Nanobody replacements against the archaeal Holliday junction resolvase Hjc

Target, Hjc: MATNRKIGNSFETEFCELLFQHGFWCHNMAQNAAGQPADVIAVKGKTAYLIDCKVCSNNRFPLSRVEENQHFAMETWKACGNGEGWFALKVEDEIIMIPHFSMVALSYEKSALNLTDIREYGTPLERWLKKC

Starting nanobody, numbered sequentially along the chain: QVQLQESGGGLVQPGGSLRLSCAASGSISKALLVGWYRQAPGKQREPVAISSSKGNTAYAEPVKGRFTISRDNAQNKVYLQMNSLKPEDTAVYYCWLKGGKPFADSWGQGTQVTVSS

The two are predicted to dock like this:
Amino acid sequence: MATNRKIGNSFETEFCELLFQHGFWCHNMAQNAAGQPADVIAVKGKTAYLIDCKVCSNNRFPLSRVEENQHFAMETWKACGNGEGWFALKVEDEIIMIPHFSMVALSYEKSALNLTDIREYGTPLERWLKKC
Amino acid sequence: QVQLQESGGGLVQPGGSLRLSCAASGSISKALLVGWYRQAPGKQREPVAISSSKGNTAYAEPVKGRFTISRDNAQNKVYLQMNSLKPEDTAVYYCWLKGGKPFADSWGQGTQVTVSS
């Protein structure tokens, strides 16, 4: 049956549902005035993932959309002994996972990622899920 | 697929230096990213240093100014010079390569670095 996408489901909600279907415990964090460190916490096995969800208009992701609070949150996540954070990019009908540290490295040489960049530097969600 | 083998780990005193080397079984000149990750006991694997195909580098905050990544595309090697080592740098260090469209990520087996008095 059709999803609730036509009536206002966010990408974050869709993403969490896909992860639940693949055995993750997953929580879409509530919006609040204090600013969220990321959109999703997901857990499978003994590994926790901090994930920020981004919808990419015009097949392009400006690297400025990785904001300072997200950089801080993902650095703190790592400092607590967890792995790196992730960005889930929705581009066309694909979801592509890019780790935070790759975004940092790319920001030194690019202002934005085009569709080819996203596909080459990222990992399609289906492959990412199999590695988890 | 490209196979990666690390060497150069060992036991060193705080303040000391080590140079890690990663030998690749194939060309790294087409790799999109190459780098080093580490995993300390009880922690998740984390990035340490990454080099892009254009030679730009990124470093994790705890190692900035102390570690230097370099690559030798002609010899298919990646290096990590580690200076001013601290006990919190103790970990297994993994070489990593992100290939283009026909390549998958490649990981080495890891080399132990222990910084202890």
């Amino acid at each position: 049956m059709a999803t609730n996408r036509k009536i206002g489901n966010s990408f974050e909600t869709e993403f969490c549902e896909l992860l639940f279907q693949h055995g993750f415990w997953c929580h879409n964090m509530a919006q609040n005035a204090a600013g969220q460190p990321a959109d999703v916490i997901a857990v499978k096995g003994k590994t926790a993932y901090l994930i920020d969800c981004k919808v990419c208009s015009n097949n392009r992701f400006p690297l400025s959309r990785v904001e300072e609070n997200q950089h801080f949150a993902m650095e703190t996540w790592k400092a607590c002994g967890n792995g790196e954070g992730w960005f889930a990019l929705k581009v066309e009908d694909e979801i592509i996972m890019i780790p935070h540290f790759s975004m940092v490295a790319l920001s030194y040489e690019k202002s934005a990622l085009n569709l080819t960049d996203i596909r080459e530097y990222g990992t399609p969600l289906e492959r990412w899920l199999k590695k988890c | 697929q490209v196979q990666l083998q690390e060497s150069g780990g060992g036991l060193v005193q705080p303040g000391g230096s080590l140079r890690l080397s990663c030998a690749a079984s194939g060309s790294i000149s087409k790799a999109l990213l190459v780098g080093w990750y580490r995993q300390a006991p009880g922690k998740q694997r984390e990035p340490v240093a990454i080099s892009s195909s254009k030679g730009n580098t990124a470093y994790a905050e705890p190692v900035k100014g102390r570690f230097t990544i370099s690559r030798d595309n002609a010899q298919n090697k990646v290096y990590l010079q580690m200076n001013s080592l601290k006990p919190e740098d103790t970990a297994v260090y993994y070489c990593w390569l992100k290939g283009g469209k026909p390549f998958a990520d490649s990981w080495g087996q890891g080399t132990q670095v222990t910084v202890s008095s």

All structures and outcomes here come from computational prediction, not laboratory measurement.

The first trial changed leucine 33 to alanine in CDR1 and aspartate 105 to glutamate in CDR3, for a large predicted loss. Leu33 had packed against the target's Tyr121, and Asp105 had formed a salt bridge with its Lys131. No reliable pose emerged. Alanine shortens the hydrophobic side chain while glutamate keeps the charge, making Ala33 the likelier cause. The starting design remained the reference.

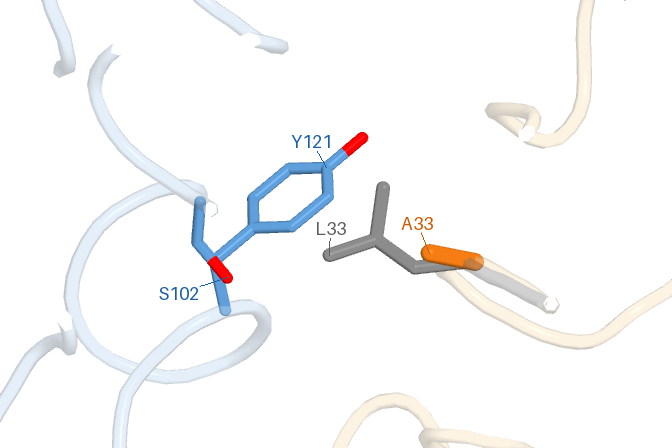
Leucine 33 to alanine, overlaid on the earlier pose near Hjc Ser102 and Tyr121, with the old side chain gray, the new one orange and target residues blue. These views use one predicted model apiece and draw its polar contacts as dashes; the text counts only contacts that most of the models share.

Alanine 58 to valine in CDR2, with phenylalanine 103 to tyrosine in CDR3, gave a large predicted gain. Val58 kept alanine's contacts with the target's helical Phe101, Ala105 and Tyr108 and added Val104. Phe103 had made no consistent contact, whereas Tyr103 packed against Hjc Ile96, Arg119 and Pro124 and hydrogen-bonded to Glu94, Arg119 and Arg127, partly through backbone atoms. Fuller packing and the added hydroxyl may both have helped. This pair became part of the reference.

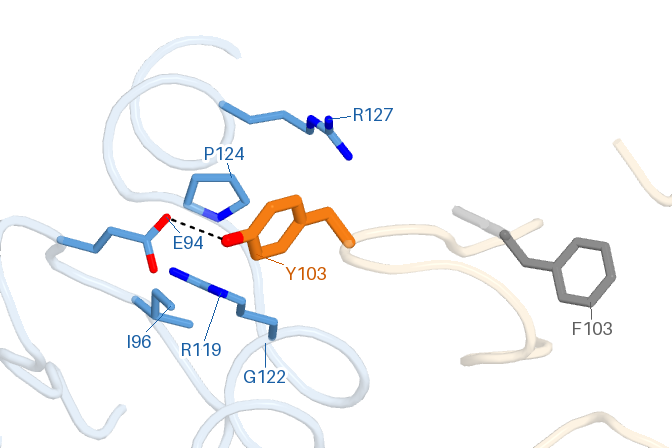
Phenylalanine 103 to tyrosine, with the earlier binder overlaid on the variant's pose, near Hjc Glu94, Ile96, Arg119, Pro124 and Arg127.

Next came glycine 99 to glutamine and aspartate 105 to glutamate, both in CDR3, and the result was a predicted gain. Position 99 still only grazed the target's Glu120, and Glu105 kept the salt bridge to Lys131. Elsewhere, the binder's Gln44 recovered a backbone hydrogen bond to Hjc Gly81, while Tyr103 lost some of its own hydrogen bonds. The contacts offer no clear explanation. Both replacements were carried forward.

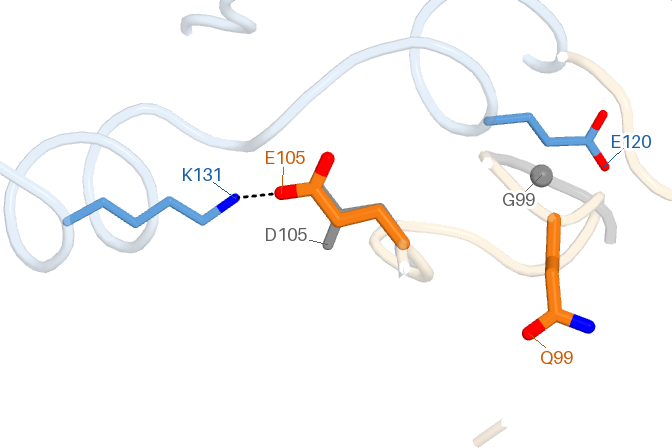
Aspartate 105 to glutamate and glycine 99 to glutamine, near Hjc Glu120 and Lys131.

Isoleucine 50 to valine and valine 58 to leucine, both in CDR2, produced a large predicted loss. Both original residues had rested on the target's Phe101, and the variant could not be placed with confidence. Shrinking one side chain while enlarging the other may have spoiled their shared fit on the helix.

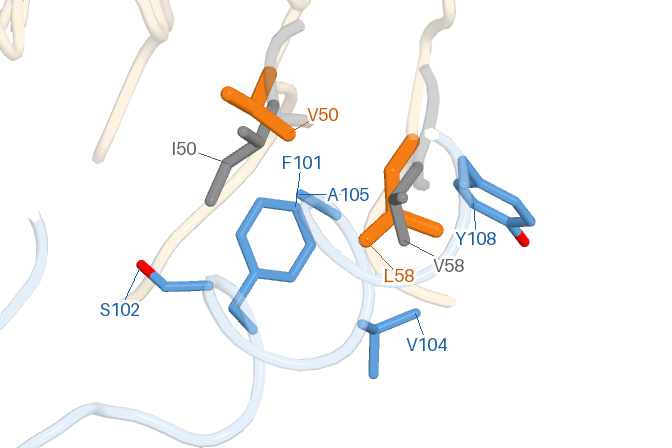
Valine 58 to leucine and isoleucine 50 to valine, near Hjc Phe101, Val104, Ala105 and Tyr108.

With isoleucine 50 to leucine and glycine 100 to arginine in CDR3, the prediction was about level, and the reference stayed. Leu50, the same size as isoleucine, still packed against the target's Phe101. Arg100, like glycine, hardly reached Hjc Glu120, so its charge found no salt bridge there.

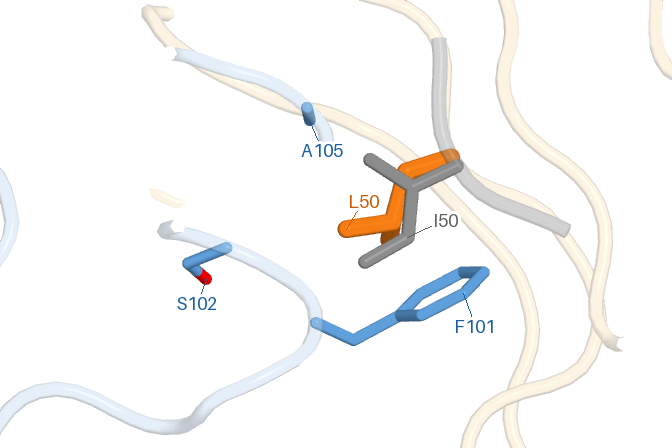
Isoleucine 50 to leucine, near Hjc Phe101, Ser102 and Ala105.

A trial of serine 52 to threonine and tyrosine 59 to glutamine, both in CDR2, brought a predicted gain. Thr52 retained serine's hydrogen bond to the target's Glu109 and added packing against Ala105 and Glu109, as its extra methyl group would allow. Position 59 stayed marginal to Hjc Phe101, though neighboring Ala60 now touched that ring. Threonine is the more direct explanation, but was not tested alone. The reference took on both replacements.

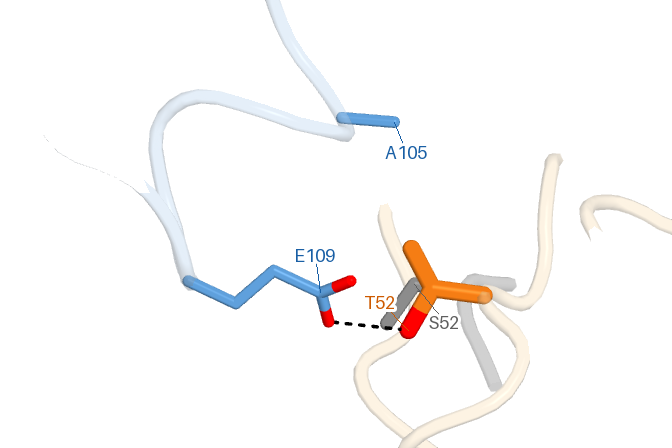
Serine 52 to threonine, near Hjc Ala105 and Glu109.

Leucine 32 to lysine in CDR1 and lysine 98 to leucine in CDR3 made no appreciable predicted difference and were not kept. Lys32 turned a packing contact with the target's Glu120 into a salt bridge, while Leu98 gave up lysine's hydrogen bond to the backbone of Hjc Gly122. Both still lay against Hjc Tyr121, and the two polar changes may have canceled.

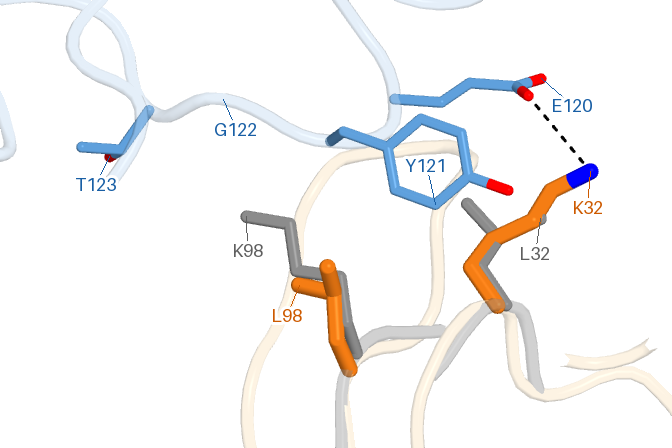
Lysine 98 to leucine and leucine 32 to lysine, near Hjc Glu120, Tyr121, Gly122 and Thr123.

Pairing lysine 98 to leucine with tyrosine 103 to phenylalanine led to a large predicted loss. Tyr103 had packed against the target's Arg119, Pro124 and Arg127, and the variant had no dependable pose. Leu98 had just been tolerated, which casts suspicion on the missing hydroxyl. However, the starting design had found a pose with Phe103, and Lys32 was no longer there to compensate, so the combination may have been responsible.

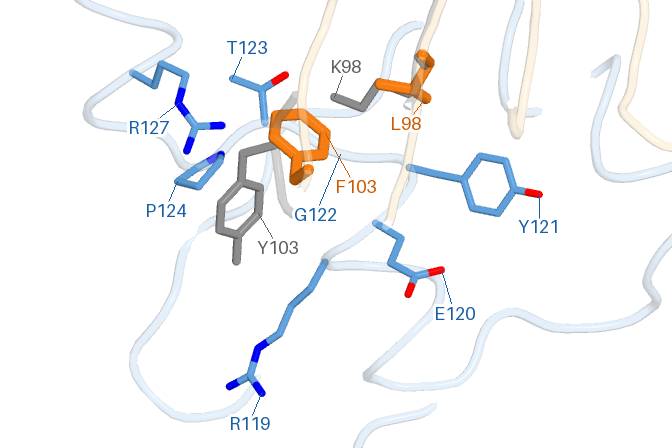
Tyrosine 103 to phenylalanine and lysine 98 to leucine, near Hjc Arg119, Tyr121, Gly122, Pro124 and Arg127.

The trial of threonine 52 to histidine and valine 58 to isoleucine ended in a large predicted loss, with no trustworthy pose. Both replacements added bulk against the target helix. A histidine ring may not fit where threonine had sat against Hjc Ala105 and Glu109, though this trial alone could not separate the two.

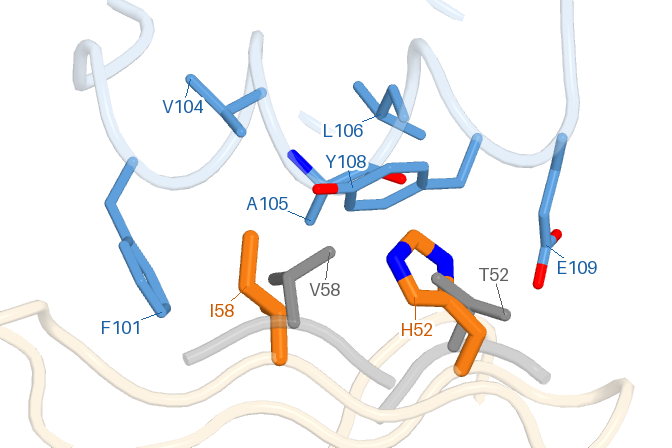
Valine 58 to isoleucine and threonine 52 to histidine, near Hjc Phe101, Ala105, Tyr108 and Glu109.

Threonine 52 to valine, with tyrosine 103 to arginine, showed a predicted loss. Valine preserved the packing but had no hydroxyl to bond to the target's Glu109. Arg103 hydrogen-bonded to the backbone of Hjc Arg119 and still touched Pro124, but lost Arg127. The missing hydroxyl at 52 and a positive charge near two target arginines are both plausible costs.

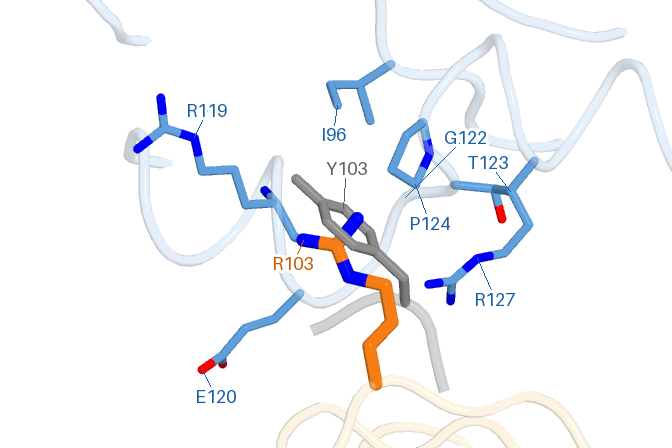
Tyrosine 103 to arginine, near Hjc Arg119, Pro124 and Arg127.

A predicted loss followed leucine 32 to methionine and glutamine 59 to leucine. Met32 held on to the target's Tyr121 but dropped Glu120, while Leu59 remained at the fringe of Hjc Phe101. The lost contact may have mattered, but new ones appeared elsewhere, so the explanation is incomplete.

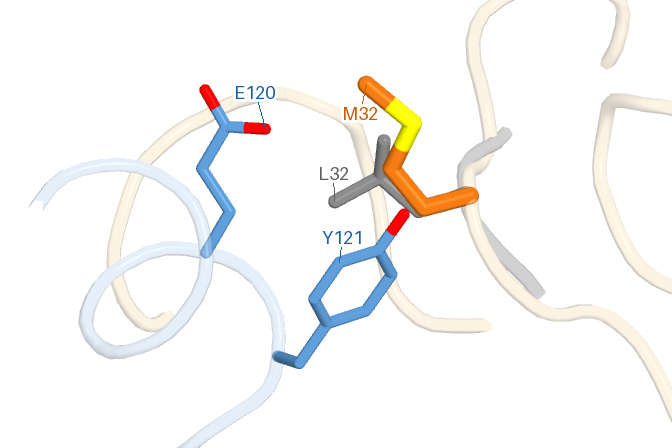
Leucine 32 to methionine, near Hjc Glu120 and Tyr121.

Asparagine 56 to isoleucine in CDR2 and valine 58 to alanine left the prediction essentially unchanged, and neither was adopted. Ile56 stayed against the target's Tyr108 without asparagine's hydrogen bond to Glu109, suggesting that bond was dispensable. Ala58 reached the same three helix residues as valine, hinting that the earlier large gain owed more to Tyr103.

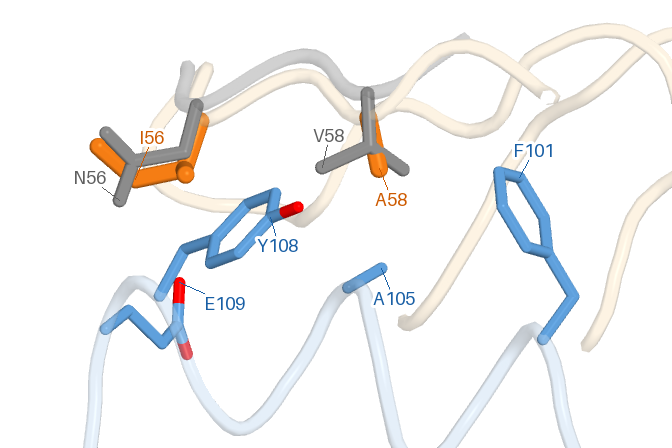
Valine 58 to alanine and asparagine 56 to isoleucine, near Hjc Phe101, Ala105, Tyr108 and Glu109.

Leucine 33 to tyrosine, together with glutamate 105 to asparagine, caused a large predicted loss and left the pose unresolved. The larger ring may have crowded the target's Tyr121, and neutral asparagine cannot form the salt bridge to Hjc Lys131. Either could account for the result.

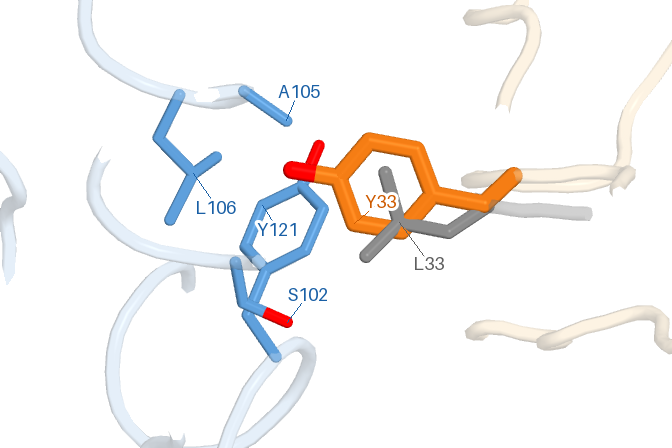
Leucine 33 to tyrosine, near Hjc Ser102, Ala105, Leu106 and Tyr121.

For valine 58 to isoleucine and proline 102 to isoleucine in CDR3, there was no clear predicted change, so the reference stood. Ile58 added the target's Val104 to valine's contacts. Ile102 packed against Hjc Arg119, whereas proline had only brushed Arg127. Since Ile58 was accommodated here, His52 became the stronger suspect in their earlier pairing.

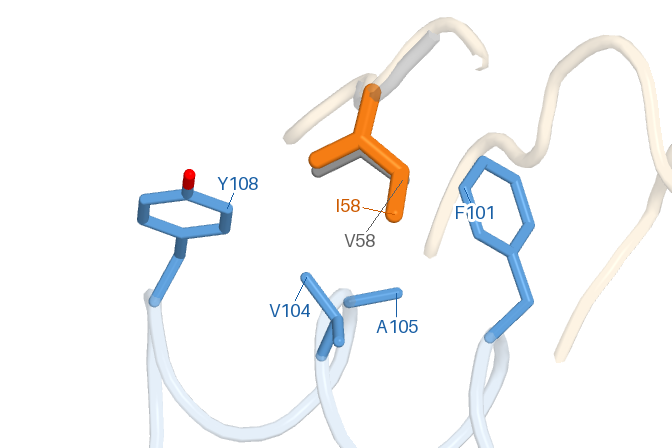
Valine 58 to isoleucine, near Hjc Phe101, Val104, Ala105 and Tyr108.

Changing tryptophan 96 to arginine in CDR3 and glutamate 105 to alanine resulted in a large predicted loss, without a credible pose. Trp96 had scarcely met the target's Ser102, but may have supported the binder's own loop. Alanine removed the charge that paired with Hjc Lys131, so both replacements had plausible costs.

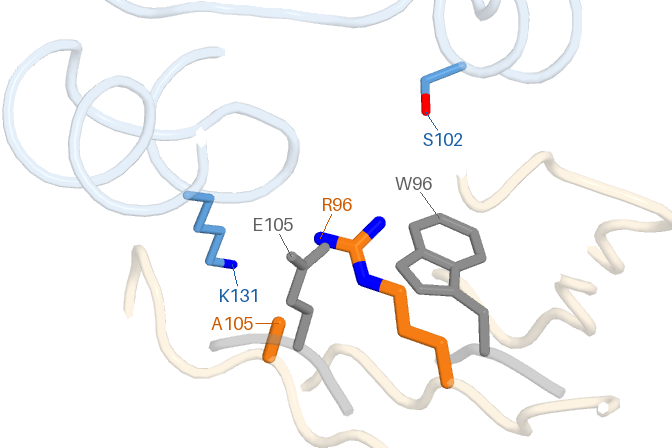
Tryptophan 96 to arginine and glutamate 105 to alanine, near Hjc Ser102 and Lys131.

Threonine 52 to serine and lysine 98 to glutamate came out as a large predicted loss, and no firm pose was found. Ser52 had been compatible with earlier designs, which points toward Glu98. Unlike lysine, it cannot donate a hydrogen bond to the target's Gly122 backbone, and unlike the once-tolerated leucine, it brings negative charge near Hjc Glu120.

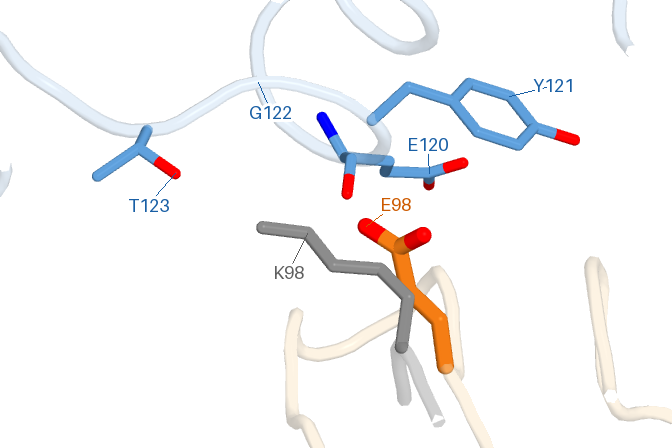
Lysine 98 to glutamate, near Hjc Glu120, Tyr121, Gly122 and Thr123.

The best design was therefore the reference from the sixth trial, a large predicted gain over the start with a confidently modeled interface. It carried Thr52, Val58, Gln59, Gln99, Tyr103 and Glu105.

Final nanobody: QVQLQESGGGLVQPGGSLRLSCAASGSISKALLVGWYRQAPGKQREPVAISTSKGNTVQAEPVKGRFTISRDNAQNKVYLQMNSLKPEDTAVYYCWLKQGKPYAESWGQGTQVTVSS

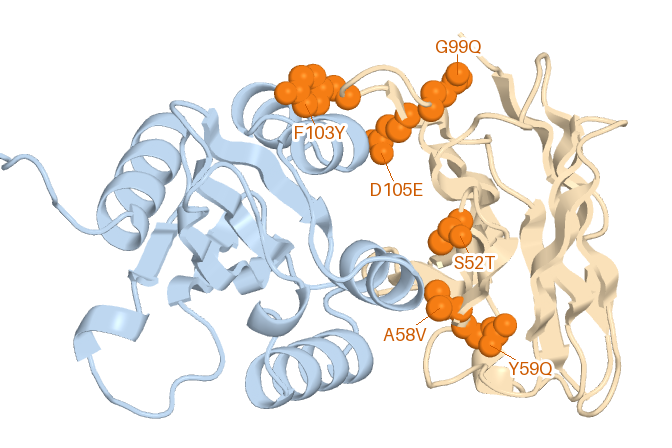
The whole final complex, with Hjc pale blue, the nanobody pale orange and side chains that differ from the start as orange spheres.

Against the target helix from Phe101 to Glu109, the predictions favor isoleucine or leucine at binder position 50, alanine, valine or isoleucine at 58, and a small hydroxyl-bearing residue at 52, preferably threonine. Around Hjc Tyr121, they favor leucine at 33, leucine at 32 and lysine at 98, though swapping the last two was tolerated. Tyrosine at 103 suits Hjc Arg119, Pro124 and Arg127, and an acid at 105 suits Lys131. The framework's Tyr37, Lys43, Gln44 and Pro47 also contact the target, around Gly81 and Glu84, but were never varied.

The predictions argue against a bulky ring at 52, an acid at 98, a much smaller or larger residue at 33, and giving up the tyrosine at 103 or the charge at 105. Because every replacement came paired with another, these preferences remain inferences.